# Reading a minibinder's interface with a DUF192 protein

The target is a DUF192 domain-containing protein from a Candidatus Woesearchaeota archaeon, and the binder is a helical miniprotein of 67 residues.

Target sequence: MIFNKRTGKILSQKEKFCYGLFSQLKGLMFSKRKNLVFIFDRERNVSLHNWFVFFPIDVLFLDKEKRIIEIKIGLRPFEFYFAKKKAKYLVELGEQKSGLCQIGDILKW

Starting binder: PYEEAKRMVSIIFKDLEEAKRNGGDRRSLRRLFRRLAEEVSRVKDPVFRKHLKGFLRYLYFVLREEL

Folding the sequences together gives this model.
Amino acid sequence: MIFNKRTGKILSQKEKFCYGLFSQLKGLMFSKRKNLVFIFDRERNVSLHNWFVFFPIDVLFLDKEKRIIEIKIGLRPFEFYFAKKKAKYLVELGEQKSGLCQIGDILKW
Amino acid sequence: PYEEAKRMVSIIFKDLEEAKRNGGDRRSLRRLFRRLAEEVSRVKDPVFRKHLKGFLRYLYFVLREEL
Repeated sequence: MIFNKRTGKILSQKEKFCYGLFSQLKGLMFSKRKNLVFIFDRERNVSLHNWFVFFPIDVLFLDKEKRIIEIKIGLRPFEFYFAKKKAKYLVELGEQKSGLCQIGDILKW
Repeated sequence: PYEEAKRMVSIIFKDLEEAKRNGGDRRSLRRLFRRLAEEVSRVKDPVFRKHLKGFLRYLYFVLREEL
């Protein structure tokens, strides 16, 4: 379960945690709408793809304090996104509830 | 055509995961991607074949940096 610390609102009730390179590369490919959390081994500039993801997603980029530092709303099927800032965590919202948070918010899970 | 592409992606990740576990260098990685490209070329749907080729090139760039 993922909440916004500032508002107490729930962004995700059920999500999958992706620790490994290949689970992160696979992401939501050939999947139903669901939410993922990517755990990186270090802060890094992330390139995202939506190849074989058949719905738009919202993506939250978090620093090591789980603070939202960058948001991509509505990444489309077969689209790429190149993050502008380094992130320690990435939240892919297949259920698209990014409206419940803003840059600077801290998430908890 | 969806199931064919899904199956091909599954094969790609299975082979790449095995290669990473077995400790590959750039030369062995290049050989693996050539074999995977041959398998992708046999995908019947031309739209998904094109996307799979592009995805395979993307994976090569990503994994090359990890080596």

Binder helix 1 lies against the target's helical Phe22, Leu25 and Lys26 and its loop residues Met29 and Phe30. Binder helix 3 runs from the target's Phe52 and Trp51, past its strand residues His49 and Phe80, to its Leu21 and Arg44. The surface they cover is largely hydrophobic and rich in aromatic rings.

All structures and effects on binding described here are computed estimates, and none has been tested experimentally. Each variant is compared with the parent sequence, the best design up to that point.

## 1. K20Y/F48D

Binder Lys20, in helix 1, rests on target Phe22, and binder Phe48, in helix 3, on target Phe52. By the model, the variant is more likely to bind, and it becomes the parent sequence.

Tyr20 reaches target Leu21 as well as Phe22. Asp48 has no stable contact, while binder Tyr2 and Ala5 shift from target Phe30 to Phe52, and binder His51 gains a backbone hydrogen bond to target Trp51. This rearrangement may help, but the two edits cannot be credited separately.

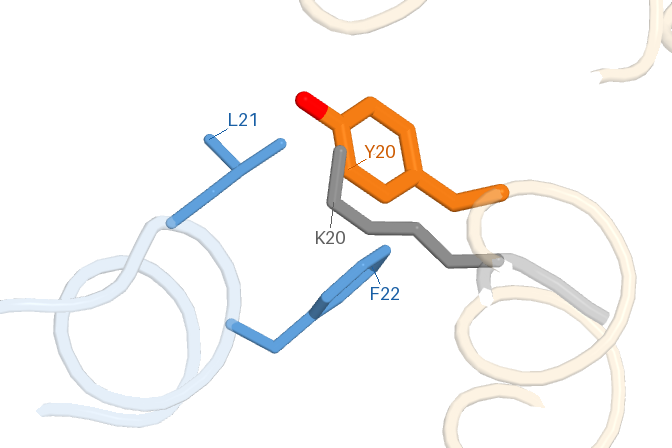
K20Y beside target Leu21 and Phe22, with the old side chain gray, the new one orange and the target's residues blue. Only one of the repeated predictions is pictured each time, with dashes for its possible hydrogen bonds; the description keeps to bonds found in a majority of the models.

## 2. Y2R/F55W

Binder Tyr2, in the opening loop, touches target Phe52 and Phe54. Binder Phe55, in helix 3, meets target Met29, His49, Trp51 and Phe52. The model rates this variant less likely to bind, so it is dropped.

Both new residues lose target Phe52 while keeping their other partners, and a salt bridge from binder Glu17 to target Lys26 disappears. Arginine may cover the aromatic patch less well than a ring does.

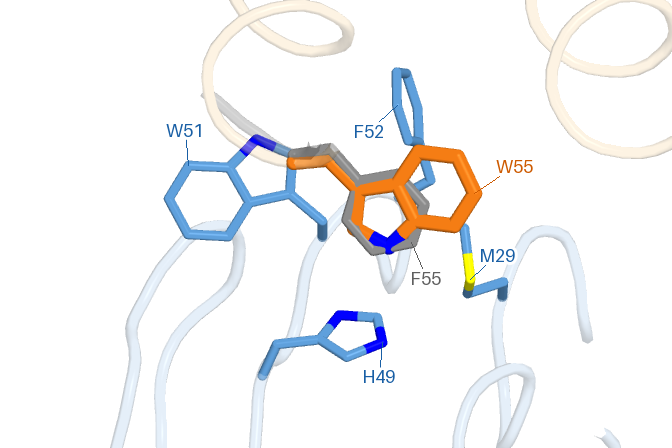
F55W with target Met29, His49, Trp51 and Phe52.

## 3. V9T/Y58W

Binder Val9, in helix 1, sits among target Met29, Phe30 and Phe52. Binder Tyr58, in helix 3, lies on target Leu48, His49 and Phe80 and hydrogen-bonds to the backbone of target Ser47. Binding is predicted to be less likely, and the parent sequence stays.

Thr9 loses target Phe52. Trp58 extends to target Leu25 but gives up the hydrogen bond. Either a hydroxyl in the greasy pocket at position 9 or the bulkier ring at 58 could be responsible.

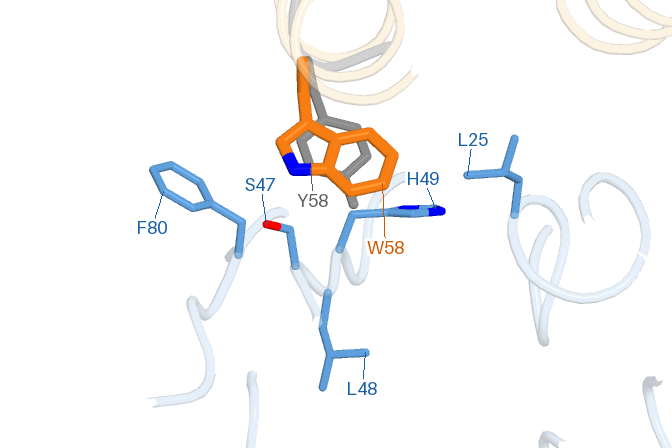
Y58W with target Leu25, Ser47, Leu48, His49 and Phe80.

## 4. A5W/E66W

Binder Ala5, in helix 1, touches target Phe52, and binder Glu66, at the end of helix 3, pairs with target Arg44. This variant is far less likely to bind, by the model, and is discarded.

No reliable binding pose emerges, so there are no new contacts to read. Tryptophan may simply be too large for the space that alanine occupies.

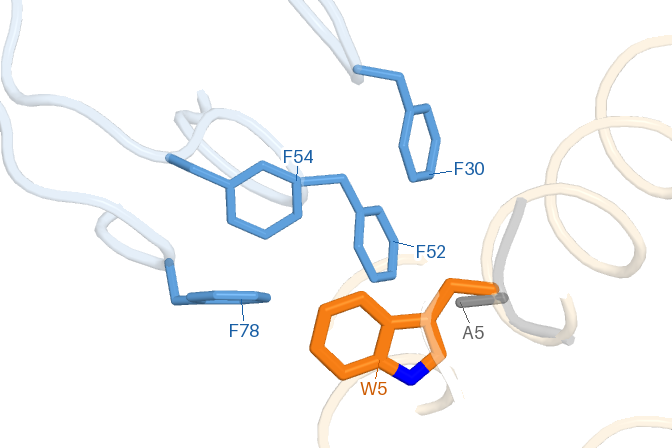
A5W near target Phe30, Phe52, Phe54 and Phe78.

## 5. G54I/F61Y

Both positions are in binder helix 3: Gly54 only grazes target Trp51 and Phe80, and Phe61 rests on target Phe82. The model finds the variant more likely to bind, making it the new parent sequence.

Ile54 now packs against both target rings, whereas Tyr61 just brushes target Ser47 and Phe82. Filling the gap above glycine with a hydrophobic side chain is a plausible gain, and replacing glycine may also steady the helix, though neither edit is tested alone.

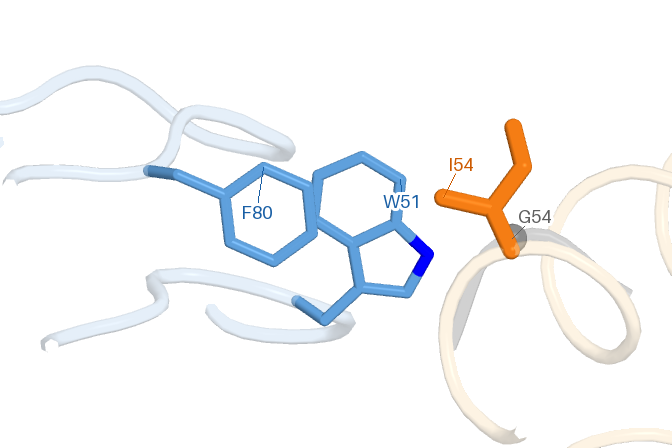
G54I with target Trp51 and Phe80.

## 6. R42K/Y58F

Binder Arg42, in helix 2, has no lasting target contact. Binder Tyr58 lies along target Ser47, Leu48, His49 and Phe80, with its hydrogen bond to the Ser47 backbone. The predicted chance of binding is about the same, and the parent sequence is kept.

Lys42 also stays clear of the target. Phe58 keeps the packing without the hydrogen bond, suggesting that the ring matters more than its hydroxyl.

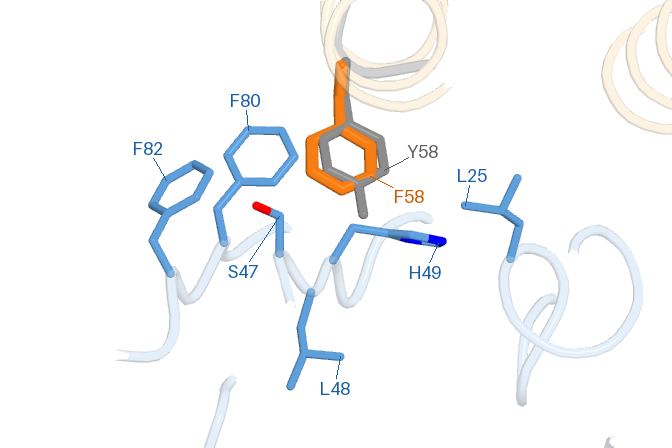
Y58F with target Ser47, Leu48, His49 and Phe80.

## 7. F13Y/E17A

In binder helix 1, Phe13 nestles among target Phe22, Leu25, Lys26 and Met29, while Glu17 touches target Phe22 and pairs with Lys26. By the model, binding becomes much less likely, and the edits are dropped.

Tyr13 hydrogen-bonds to the backbone of target Leu25 but loses Phe22, as does binder Leu63. Ala17 keeps target Phe22 without the salt bridge. Accommodating the new hydroxyl may disturb a snug hydrophobic fit.

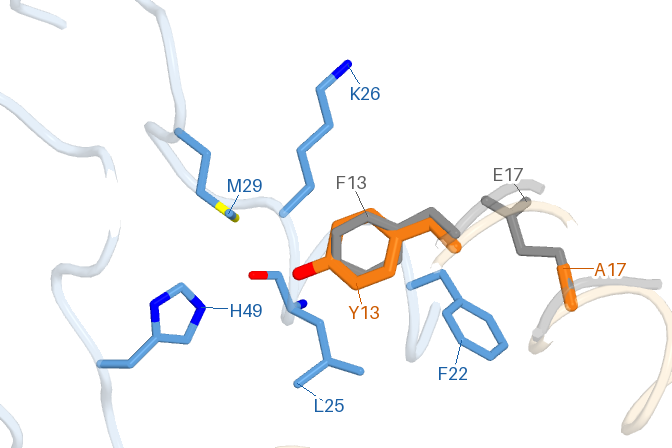
F13Y/E17A with target Phe22, Leu25, Lys26 and Met29.

## 8. L16K/L52K

Binder Leu16, in helix 1, touches target Phe22, and binder Leu52, in helix 3, touches target Phe52. The variant is modeled as far less likely to bind and is not kept.

The model cannot place it with confidence. Both edits put a charge where a leucine met an aromatic ring, which could upset the interface or the binder's own core.

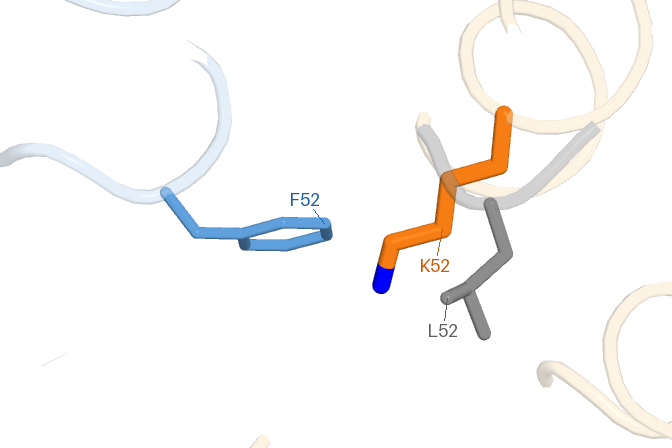
L52K beside target Phe52, with the variant laid onto the earlier design's pose.

## 9. L16F/L63M

Binder Leu16 contacts target Phe22, and binder Leu63, late in helix 3, covers target Leu21, Phe22 and Leu25. The model finds this variant about as likely to bind, so the parent sequence stands.

Phe16 only skims target Phe22, and Met63 retains that residue alone. Binder Tyr20 and Val62 pick up target Leu21 and Leu25, respectively, perhaps making up the difference.

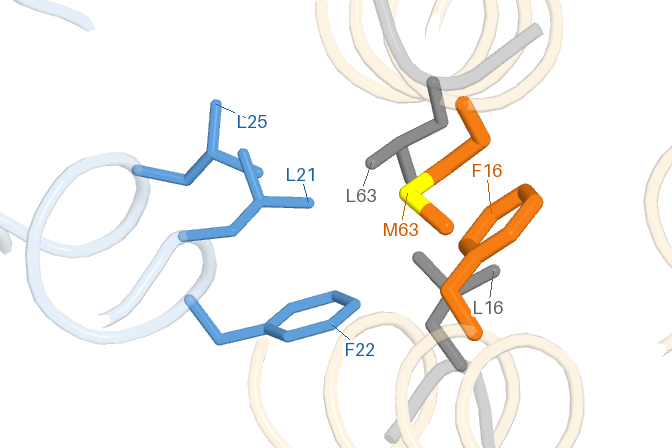
L16F/L63M with target Leu21, Phe22 and Leu25.

## 10. L52D/L59F

In binder helix 3, Leu52 meets target Phe52 and Leu59 meets target Leu25. Predicted binding is far less likely, and the variant is set aside.

It has no dependable pose. This second charged replacement at binder position 52 suggests a need for a nonpolar residue there, although crowding by Phe59 could also contribute.

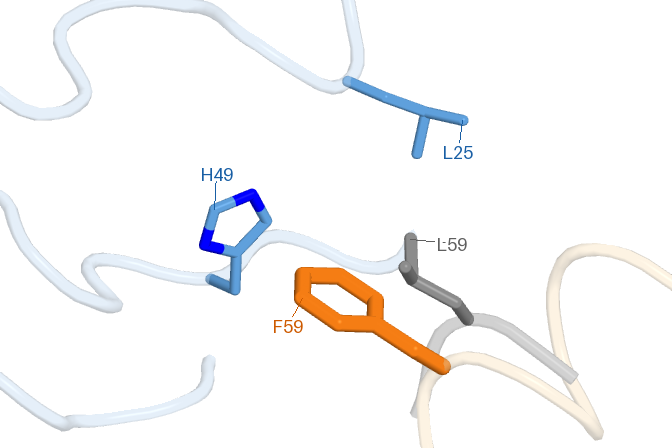
L59F near target Leu25 and His49, with the variant laid onto the earlier design's pose.

## 11. L16A/F55W

Binder Leu16 rests on target Phe22, and binder Phe55 now lies against target Met29, His49 and Trp51. The modeled likelihood of binding hardly changes, and neither edit is carried forward.

Ala16 scarcely reaches target Phe22, while Trp55 keeps the phenylalanine's partners. Tryptophan thus seems acceptable here, which casts suspicion on Y2R in variant 2, although the parent sequence has changed since then.

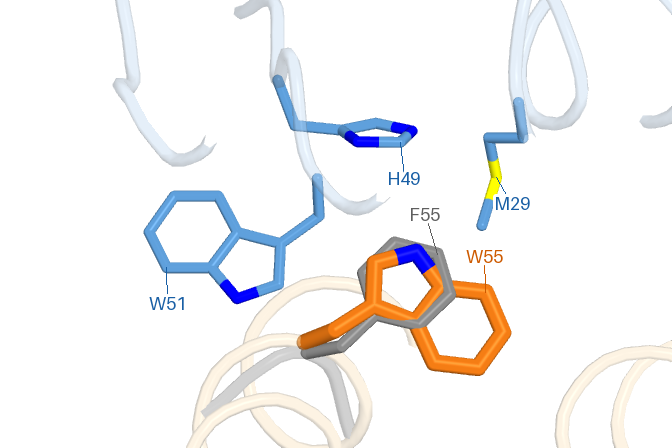
F55W with target Met29, His49 and Trp51.

## 12. Y2F/A5N

Binder Tyr2 touches target Phe52 and Phe54, and binder Ala5 touches target Phe52. By the model, the variant is about equally likely to bind, so the parent sequence remains.

Phe2 trades target Phe52 for Phe30, and Asn5 touches both. Binder His51 packs against target Trp51 in place of its backbone hydrogen bond. This end of the binder appears able to rearrange around modest changes.

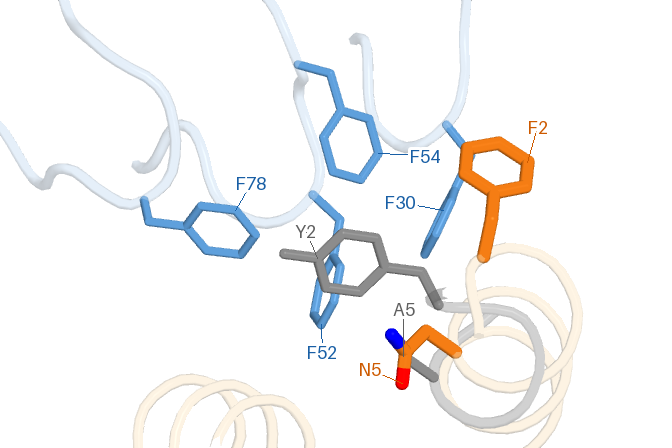
Y2F/A5N with target Phe30, Phe52, Phe54 and Phe78.

## 13. L16A/E66K

Binder Leu16 lies on target Phe22, while binder Glu66 touches target Leu21 and forms a salt bridge with Arg44. The model sees little difference in the chance of binding, and the edits are not retained.

Ala16 again makes only faint contact. Lys66 keeps target Leu21 but brings a positive charge close to Arg44. Since even this reversal is tolerated, the salt bridge probably contributes little, and its loss is an unlikely explanation for variant 4.

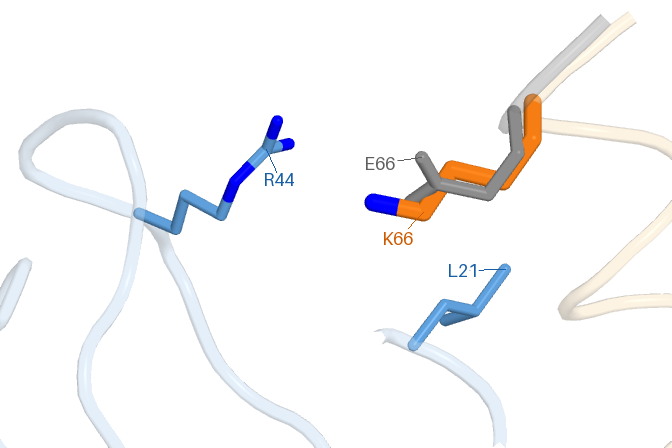
E66K with target Leu21 and Arg44.

## 14. E17V/F55L

Binder Glu17 touches target Phe22 and pairs with Lys26, and binder Phe55 sits against target Met29, His49 and Trp51. The variant is much less likely to bind, according to the model, and is dropped.

No trustworthy pose is found. Leucine may underfill the central site that suited phenylalanine or tryptophan, though valine, a weak helix former, could share the blame.

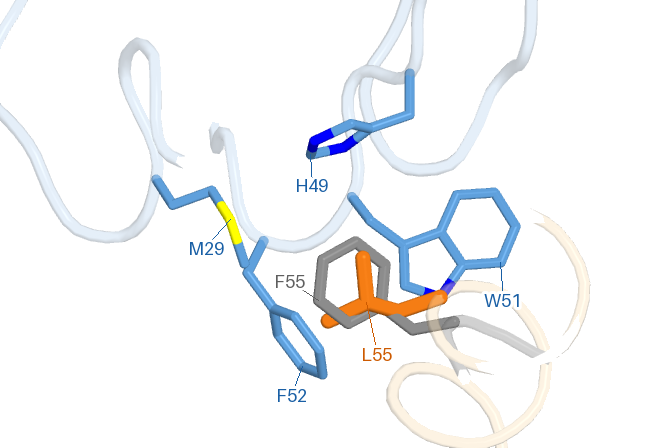
F55L near target Met29, His49, Trp51 and Phe52, with the variant laid onto the earlier design's pose.

## 15. E17P/H51K

Binder Glu17 contacts target Phe22 and Lys26. Binder His51, in helix 3, lies on target Phe52 and Phe78 and makes a backbone hydrogen bond to Trp51. The predicted likelihood of binding stays roughly level, leaving the parent sequence in place.

Lys51 preserves these histidine contacts. Pro17 keeps target Phe22 and loses the salt bridge, and the contacts do not explain why a helix-breaking residue is tolerated. The result points toward F13Y and F55L as the more damaging edits in variants 7 and 14.

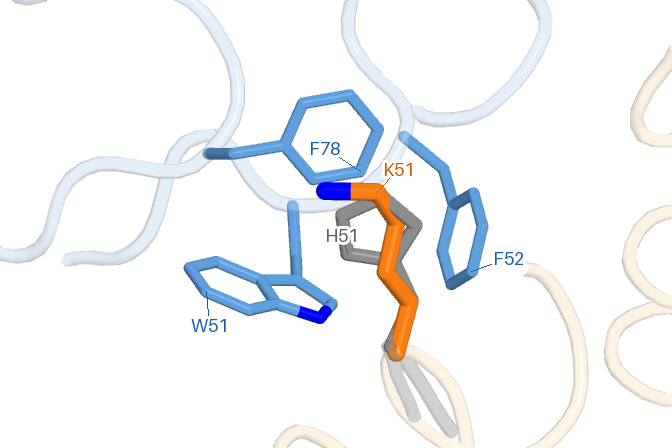
H51K with target Trp51, Phe52 and Phe78.

## 16. Y20K/Y61F

These edits restore starting residues where binder Tyr20 touches target Phe22 and binder Tyr61 grazes target Ser47 and Phe82. Binding is about as likely as before, by the model, and the parent sequence is unchanged.

Lys20 reaches target Leu21 and Phe22, while Phe61 just brushes target Ser47. Undoing both tyrosines costs little, which suggests that F48D and G54I supplied most of the earlier gains.

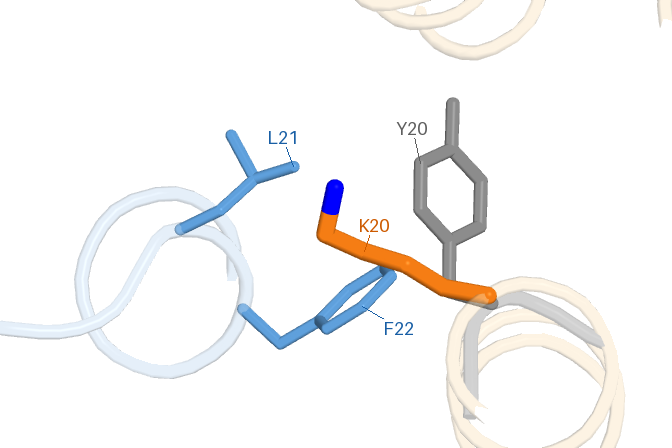
Y20K with target Leu21 and Phe22.

## 17. Y2F/F13E

Binder Tyr2 rests on target Phe52 and Phe54, and binder Phe13 on target Phe22, Leu25, Lys26 and Met29. The model judges the variant less likely to bind, and it is not adopted.

Phe2 keeps its partners and adds target Phe78. Glu13 retains only target Lys26, and binder Glu17 loses its salt bridge. Because Y2F was tolerated in variant 12, vacating the hydrophobic site at position 13 is the likelier cause.

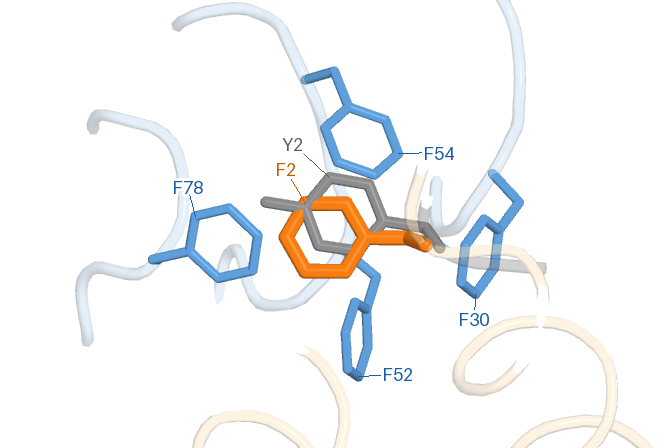
Y2F with target Phe30, Phe52, Phe54 and Phe78.

## 18. F55Y/L63Y

Binder Phe55 meets target Met29, His49 and Trp51, and binder Leu63 meets target Leu21, Phe22 and Leu25. By the model, this variant is far less likely to bind, so the parent sequence holds.

Tyr55 keeps the same partners, but Tyr63 only glances off target Phe22. Binder Phe13 also loses target Phe22, and binder Tyr2 loses target Phe52. A bulky ring at 63 may pry the interface apart, or the hydroxyl at 55 may be costly to bury.

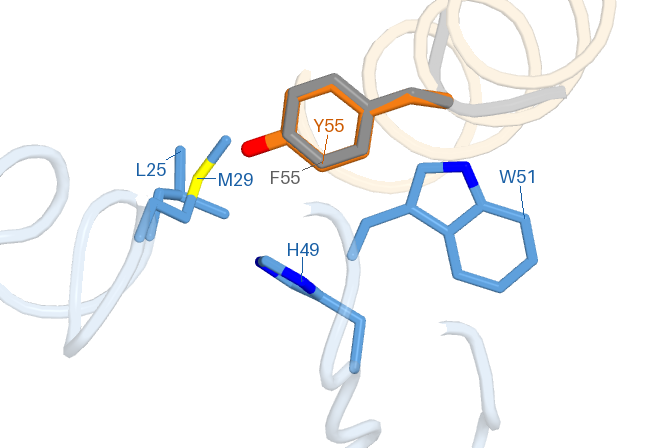
F55Y with target Leu25, Met29, His49 and Trp51.

## What the target asks of a binder

The best design is variant 5, carrying K20Y/F48D/G54I/F61Y. It has a confidently modeled interface and is predicted to be far more likely to bind than the starting design.

Final binder: PYEEAKRMVSIIFKDLEEAYRNGGDRRSLRRLFRRLAEEVSRVKDPVDRKHLKIFLRYLYYVLREEL

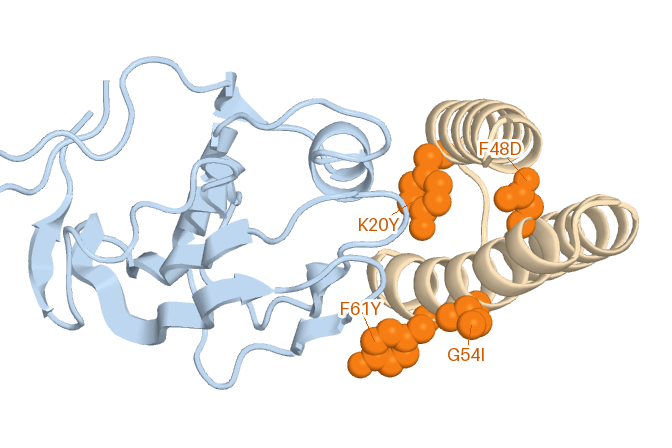
The final complex, with the target pale blue, the binder pale orange and the side chains that differ from the start as orange spheres.

The predictions favor broad hydrophobic coverage from binder helices 1 and 3, although paired edits leave each assignment an inference. Binder position 13 prefers phenylalanine against target Phe22, Leu25 and Met29. Position 55 suits phenylalanine, or perhaps tryptophan, beside target His49 and Trp51, and position 58 suits tyrosine or phenylalanine along the target's strands. Isoleucine at binder position 54 fills the space by target Trp51 and Phe80. The best design also keeps aliphatic side chains at 9, 52, 59 and 63, a ring at 2, a small residue at 5 and aspartate at 48.

Binder positions 16, 17, 20, 51, 61 and 66 accept some variation, and neither salt bridge appears essential. The predictions argue against charge at 13 or 52, added hydroxyls at 9, 13 or 55, leucine at 55, and large rings at 5, 59 or 63.